# Tuning a minibinder against a bacterial DUF2203 protein

The target is a bacterial protein of the DUF2203 family.

Target sequence: MSNVFHINSRRTFSEDDARSLLPVVRRITDQAVRSSSEIQEQLRWVPKEEALYHRLTKQLESIIRTWASKISRLGCGPRGIWLVDFDAGNGWFSWRYGDDDLNFFTSNQISRGVASSAFEELLS

Starting minibinder: MKLTKKQRKVLKMLEELGSAMLKRPGEEKDAKKFAKRFVEYYAKKGKVPTKEESKKALKKFLFKFA

Co-folded model of the target and the binder:
Amino acid sequence: MSNVFHINSRRTFSEDDARSLLPVVRRITDQAVRSSSEIQEQLRWVPKEEALYHRLTKQLESIIRTWASKISRLGCGPRGIWLVDFDAGNGWFSWRYGDDDLNFFTSNQISRGVASSAFEELLS
Amino acid sequence: MKLTKKQRKVLKMLEELGSAMLKRPGEEKDAKKFAKRFVEYYAKKGKVPTKEESKKALKKFLFKFA
Repeated sequence: MSNVFHINSRRTFSEDDARSLLPVVRRITDQAVRSSSEIQEQLRWVPKEEALYHRLTKQLESIIRTWASKISRLGCGPRGIWLVDFDAGNGWFSWRYGDDDLNFFTSNQISRGVASSAFEELLS
Repeated sequence: MKLTKKQRKVLKMLEELGSAMLKRPGEEKDAKKFAKRFVEYYAKKGKVPTKEESKKALKKFLFKFA
């Protein structure tokens, strides 16, 4: 049976593995941010009552869902808008668009795991 | 505003999820404001938001940061 559902493909990273993968995560995220920014700019000029507003909002959702799918396929955890976790076993590395580097955390992994699952469910 | 036990449970859940899905300083306060406004809207009607209503609202809130 093929495991095509990316939400079950989490990977554990050493610091070196996470740092090696970060440029790929940055590139994927940069493309999504550029695409979403274009949609957000159009939304500024479209009344909420228009059918175009609904279509643009759905396009934005699609961009974010595609981004999360690509991040998940790398074995990473999309936890929020442009926010990526690299599970390390005893903690996790976290990166969000605009960060210079990874940050490491060890507290409250249960709450983080719940948030990561909830975020992926919001996008399903 | 005074909330029921069930309403406070939803409020706390949305605060925690919203905060955990955001990382930057100041965004935690935004998540708390969102959660409070959302739950109080339902509380004024004597209701507890459903899971689906809460998910839809959280998604809309998070998309502001896209």

All structures and outcomes here are computed rather than measured, with each effect judged by comparing predicted complexes.

## The first helix and the chain's tip

Step 1 made M21L and L22F in the binder's first helix. Met21 had rested against the target's Ala115, Ala118, Phe119 and Leu122, while Leu22 grazed target Leu83 and Arg96. The pair was predicted to destabilize the complex severely. The binder could no longer be placed reliably, leaving no contacts to interpret, and either substitution could have been responsible.

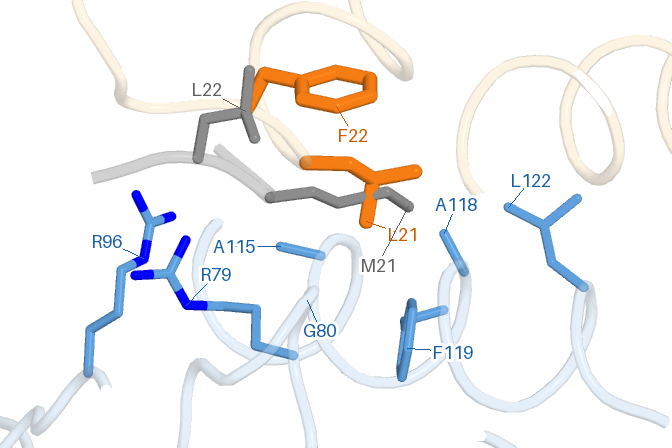
M21L and L22F with target Arg96, Ala118, Phe119 and Leu122, showing old side chains in gray, new ones in orange and target residues in blue. Throughout, dashed lines are the polar contacts of just the one model drawn; the description keeps to bonds found in a majority of the models.

Step 2 combined L17V with A66I at the end of the chain. Leu17 had packed against target Val114, Ala115 and Ala118, and Ala66 against target Leu60. This design ranked worse. Ile66 spread onto the target's Gln40, Ile64, Ile81 and Trp82, but Val17 only brushed Ala118, and the binder's Phe63 lost a hydrogen bond to Gln40. Those losses may have outweighed the added packing.

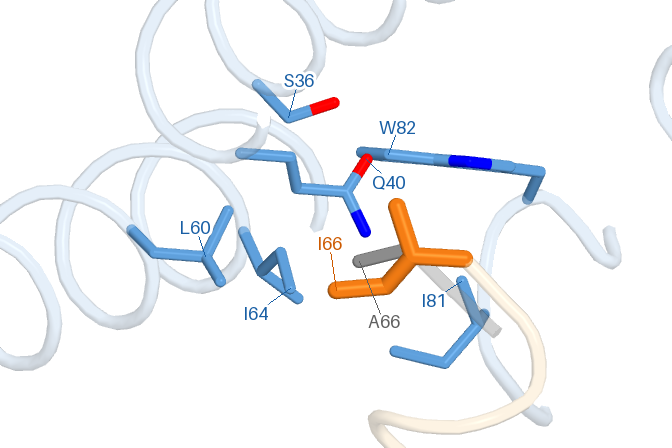
A66I with target Gln40, Leu60, Ile64, Ile81 and Trp82.

Step 3 tested L22E alone, replacing the leucine that lightly touched target Leu83 and Arg96. The predicted loss was large, and again no dependable binding position emerged. Leu22 apparently mattered more than its faint contacts suggested, perhaps because a charge is poorly tolerated there.

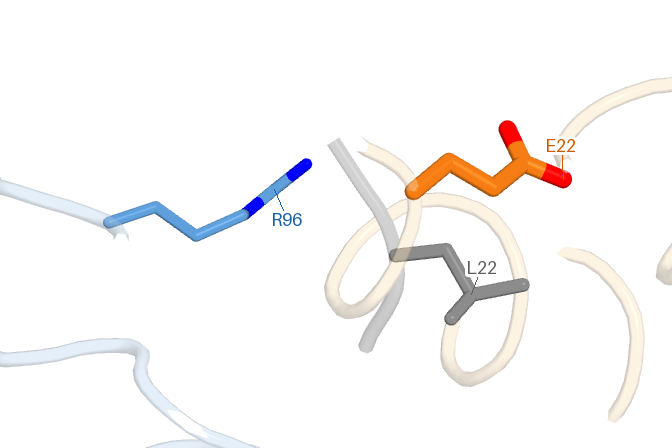
L22E with target Arg96.

## The loop beside target Arg96

Step 4 introduced K23G and R24K. Both old residues had leaned on target Arg96, with Lys23 also forming a salt bridge to target Asp99 and Arg24 a hydrogen bond to the backbone of target Tyr97. Together the substitutions were expected to help, and this design became the template, the running best on which further steps were built. Lys24 took over the Asp99 salt bridge and stayed against Arg96, while Gly23 skimmed target Arg79 and Leu83. Removing a positive charge near Arg96, or letting the loop turn more freely, could explain the gain.

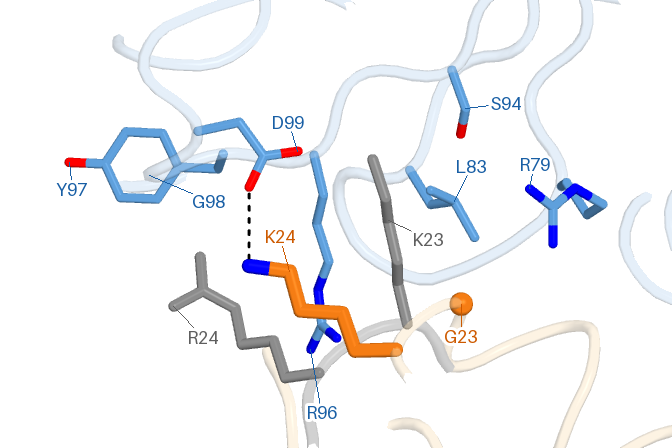
K23G and R24K with target Arg79, Leu83, Arg96, Tyr97 and Asp99.

## Along the three helices

Step 5 made F63L in the third helix. Phe63 had contacted target Leu60, Glu61, Ile64, Ile81 and Leu123, with a backbone hydrogen bond to Gln40. The ranking hardly moved, so the template stayed. Leu63 kept that bond and the packing on Leu60 and Glu61, suggesting that the ring's longer reach was dispensable.

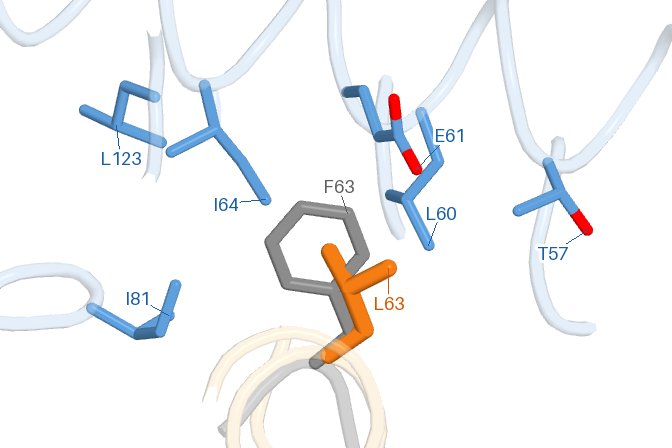
F63L with target Leu60, Glu61, Ile64, Ile81 and Leu123.

Step 6 was A20L, at a residue whose contribution had been a backbone hydrogen bond to target Arg79. It was predicted to improve binding and joined the template. Leu20 kept the bond and reached target Ser111 and Ala115, probably using space that alanine left empty. Elsewhere, the binder's Glu16 gained a hydrogen bond to Ser111, and its Lys51 a salt bridge to target Glu121.

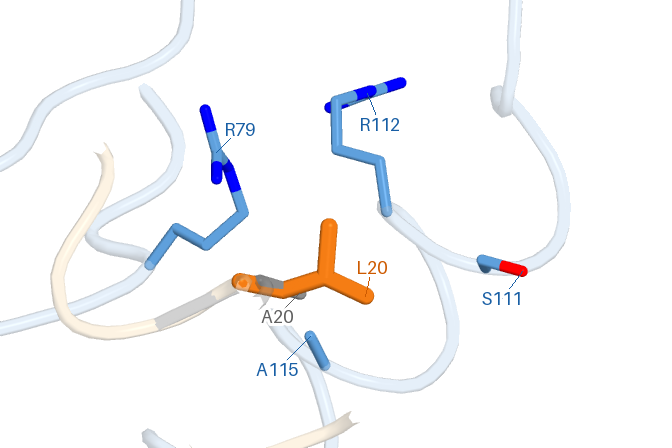
A20L with target Arg79, Ser111, Arg112 and Ala115.

Step 7 tried R37K in the second helix, where Arg37 had no lasting contact with the target. The predicted effect was neutral. Lys37 made no steady contact either, as might be expected of a conservative swap away from the interface.

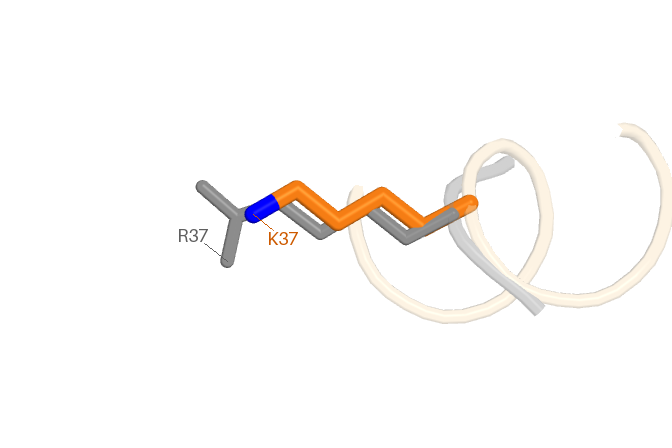
R37K, with no target residue close enough to draw.

Step 8 paired the reversal K24R with K64S. Lys24 had been lying against the like-charged target Arg96, and Lys64 just reached target Gln40. The combination was expected to hurt. Arg24 formed a salt bridge to target Asp99, but Ser64 lost touch with the target, and the binder's Leu17 slipped off target Ala115 and Ala118. A shift of the first helix may have been the cost, though neither substitution can be singled out.

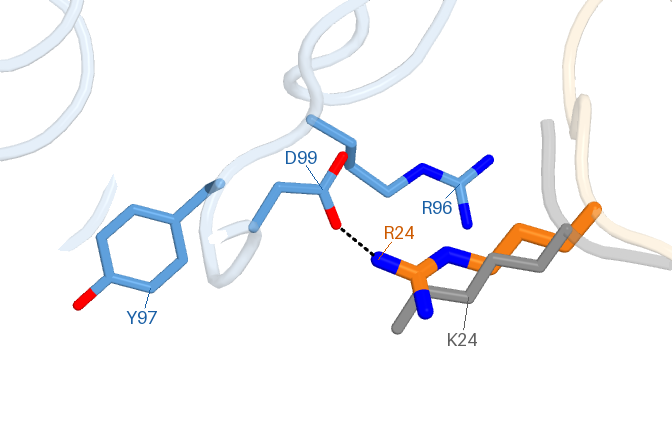
K24R with target Arg96, Tyr97 and Asp99.

Step 9 applied E16M to the glutamate that hydrogen-bonded with target Ser111. It ranked level with the template and was set aside. Met16 brushed target Ser111 and Val114, and the backbone of the binder's Ala66 gained a hydrogen bond to target Ser36. The lost bond was seemingly minor or offset.

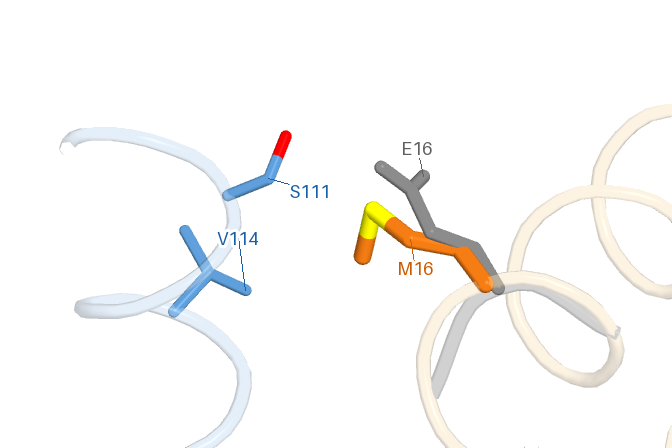
E16M with target Ser111 and Val114.

## Outer positions and the second helix

Step 10 brought in K9E, E15S and K33E, all at positions with no persistent target contact. Neither gain nor loss was predicted. The new residues also stayed clear of the target, which probably explains why even charge reversals passed unnoticed. The bond from the binder's Glu16 to target Ser111 disappeared without evident cost.

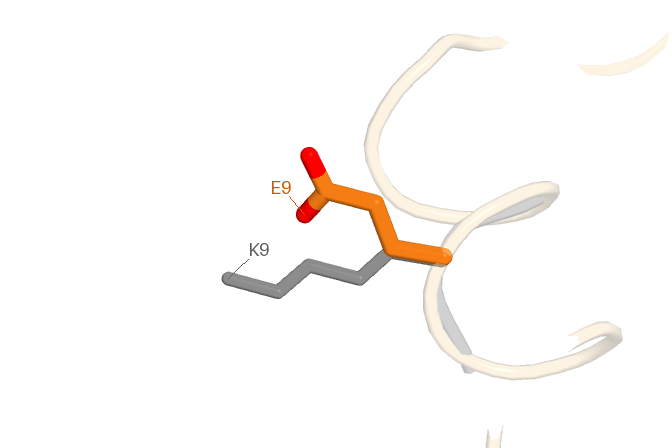
K9E, with no target residue within drawing distance.

Step 11 made G26E and E27Y. Gly26 had no steady partner, whereas Glu27 formed a salt bridge with target Arg96. The design ranked much like the template. Glu26 found no partner and Tyr27 only grazed Arg96, hinting that the salt bridge was worth little.

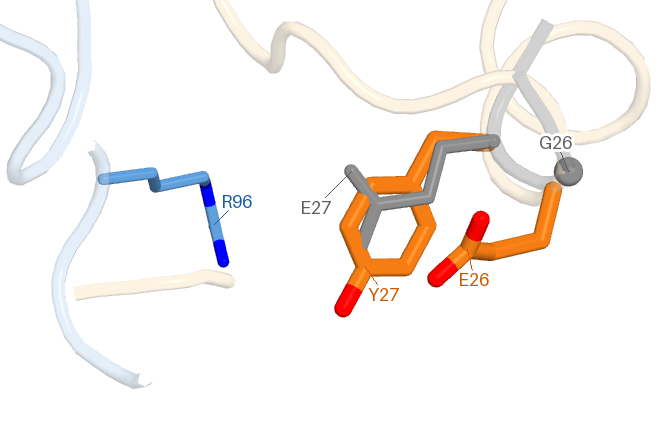
G26E and E27Y with target Arg96.

## The ends of the first and third helices

Step 12 combined K64L and F65I. Lys64 had lightly touched target Gln40, and Phe65 target Ile81 and Trp82. The pair was predicted to impair binding sharply. Leu64 still brushed Gln40, but Ile65 lost contact with the target, and the binder's Leu17 again left target Ala115 and Ala118. The phenyl ring may have helped support the helices, although this step, like step 8, also removed Lys64.

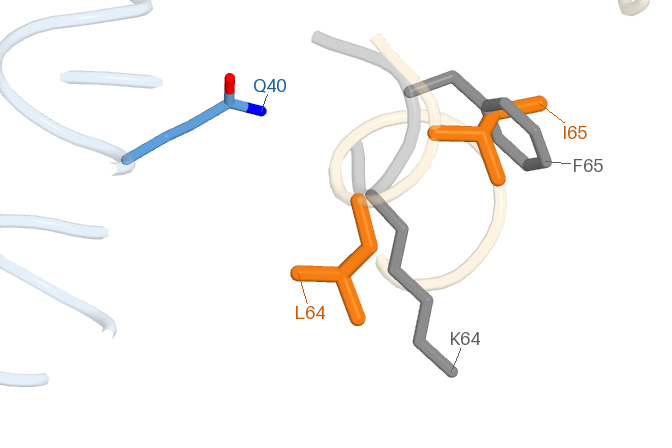
K64L and F65I with target Gln40.

Step 13 made L17Q, K24M and F63V. Leu17 had covered target Ala115 and Ala118, Lys24 had lain along target Arg96, and Phe63 had filled the patch around target Leu60 and Ile64. The result ranked far worse. Met24 stayed on Arg96, but Gln17 scarcely reached Ala118, and Val63's packing shrank to Leu60. The binder's Leu22 also lost a backbone hydrogen bond to Arg96. Weakening two hydrophobic patches at once is a plausible cause, one that new backbone bonds from binder residues 21 and 23 did not make up for.

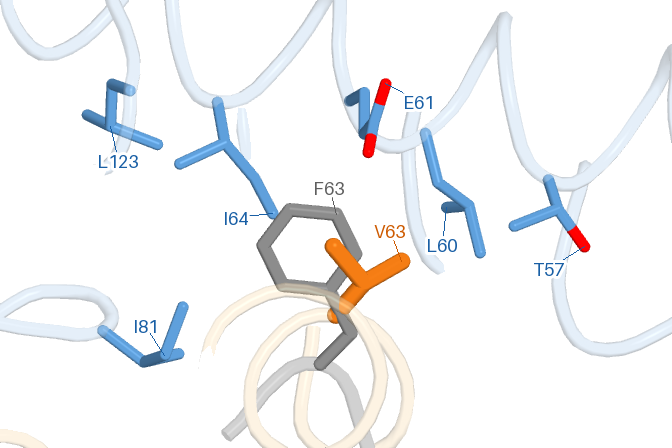
F63V with target Leu60, Glu61, Ile64, Ile81 and Leu123.

Step 14 tried L17Y with L62I. Leu17 had sat on target Ala115 and Ala118, and Leu62 on target Phe119. A loss was predicted. Tyr17 lay against the target's Val114 and Ala118, Ile62 traded Phe119 for Ile81, and the binder's Met21 came away from Ala115. Both new residues were still packed, so shape may have mattered more than hydrophobicity alone.

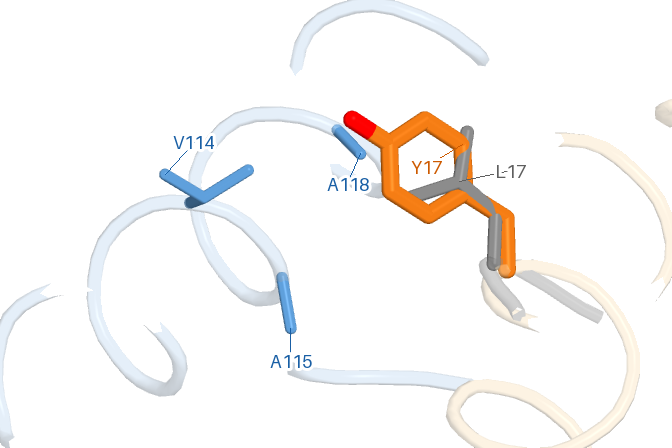
L17Y with target Val114, Ala115 and Ala118.

## The second helix and the approach to the loop

Step 15 isolated K33E, at a lysine that had no stable target contact. The ranking was essentially unchanged. Glu33 likewise stayed out of the interface, consistent with step 10.

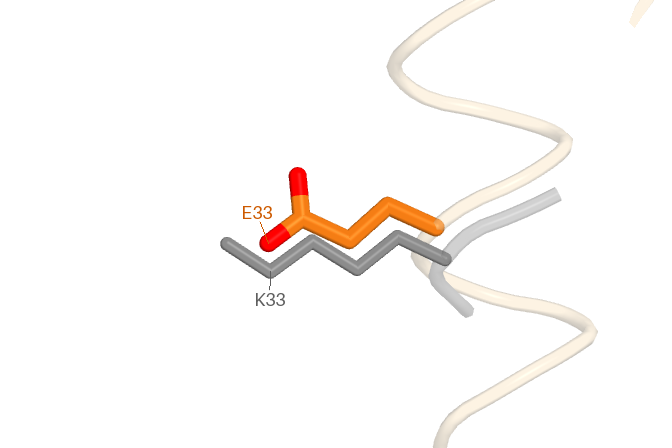
K33E, with no target residue near enough to show.

Step 16 used E27S to replace the glutamate paired with target Arg96. It was expected neither to help nor to hurt. Ser27 made no steady contact, strengthening the inference from step 11 that this salt bridge was optional, perhaps because water competes well for such charged groups.

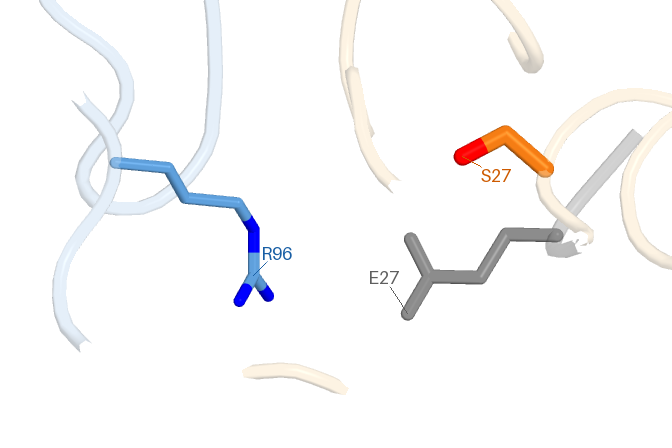
E27S with target Arg96.

Step 17 was L22K. In the template, Leu22 made a backbone hydrogen bond to target Arg96. The substitution was predicted to destabilize the complex strongly. Lys22 kept the bond, but the binder's Glu27 and Lys51 lost their salt bridges to target Arg96 and Glu121. Since both charges had now fared badly here, leucine's nonpolar side chain probably helped hold this end of the helix in place. Direct contacts explain little of the loss.

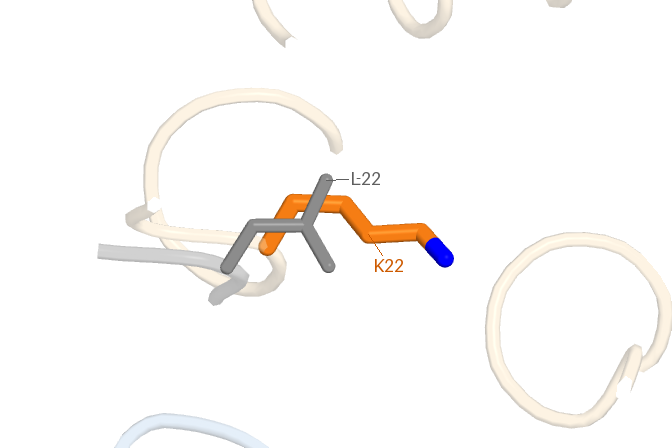
L22K, with no target residue close enough to appear.

Step 18 combined E16M, L20R and E28A. Glu16 had hydrogen-bonded to target Ser111, and Glu28 had no steady contact. Leu20 had packed on target Ser111 and Ala115 while its backbone bonded to target Arg79. The trio was predicted to stabilize the complex and became the template.

Met16 now settled onto target Ser111 and Val114. Arg20 gave up leucine's packing but kept the backbone bond, despite sitting near Arg79's like charge, and Ala28 remained out of contact. The binder's Met21 gained a backbone-to-backbone hydrogen bond with target Ile81, and its Leu62 packed on that same residue. Closer seating against Ile81 may explain the gain. E16M alone had been neutral, so the benefit seems to have needed at least one of its companions.

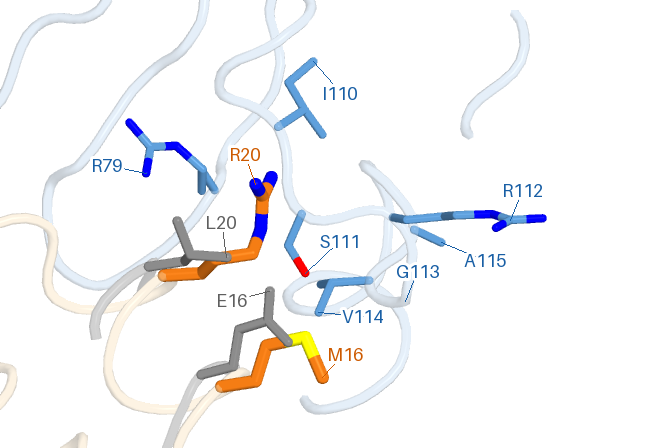
E16M and L20R with target Arg79, Ser111, Val114 and Ala115.

## The finished interface

The design from step 18 was the best overall. Carrying E16M, A20R, K23G, R24K and E28A relative to the start, it ranked far better than the starting binder and had a confidently predicted interface.

Final sequence: MKLTKKQRKVLKMLEMLGSRMLGKPGEAKDAKKFAKRFVEYYAKKGKVPTKEESKKALKKFLFKFA

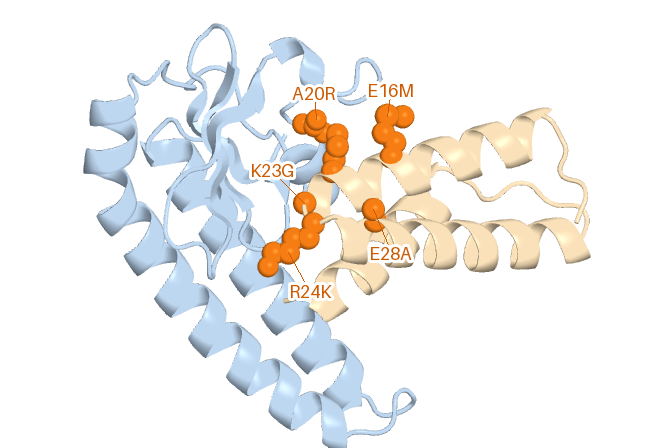
The whole final complex, with the target in pale blue, the binder in pale orange and side chains that differ from the start as orange spheres.

## What this target wants from a binder

The predictions favor a hydrophobic center, with the binder's Met21, Leu58 and Leu62 covering the target surface formed by Ile81, Ala118, Phe119 and Leu122. Binder position 63 faces the patch around target Leu60, where phenylalanine or leucine served equally well. Near target Val114, leucine looks the safest choice at binder position 17. Valine, glutamine and tyrosine all appeared there in poorer designs, though never alone.

Backbone hydrogen bonds link binder residues 20, 21 and 22 to target Arg79, Ile81 and Arg96, respectively. The models preferred leucine to alanine at position 20 and accepted arginine there alongside Met16 and Ala28. In the adjoining binder loop, they favored Gly23 and Lys24 as a pair.

The clearest thing to avoid is a charge at binder position 22, where leucine should stay. Replacing Met21, Lys64 or Phe65 also looks risky, although that evidence comes from combined substitutions. By contrast, the salt bridge from Glu27 appeared expendable, and the changes tried at binder positions 9, 15, 26, 33 and 37 made little predicted difference.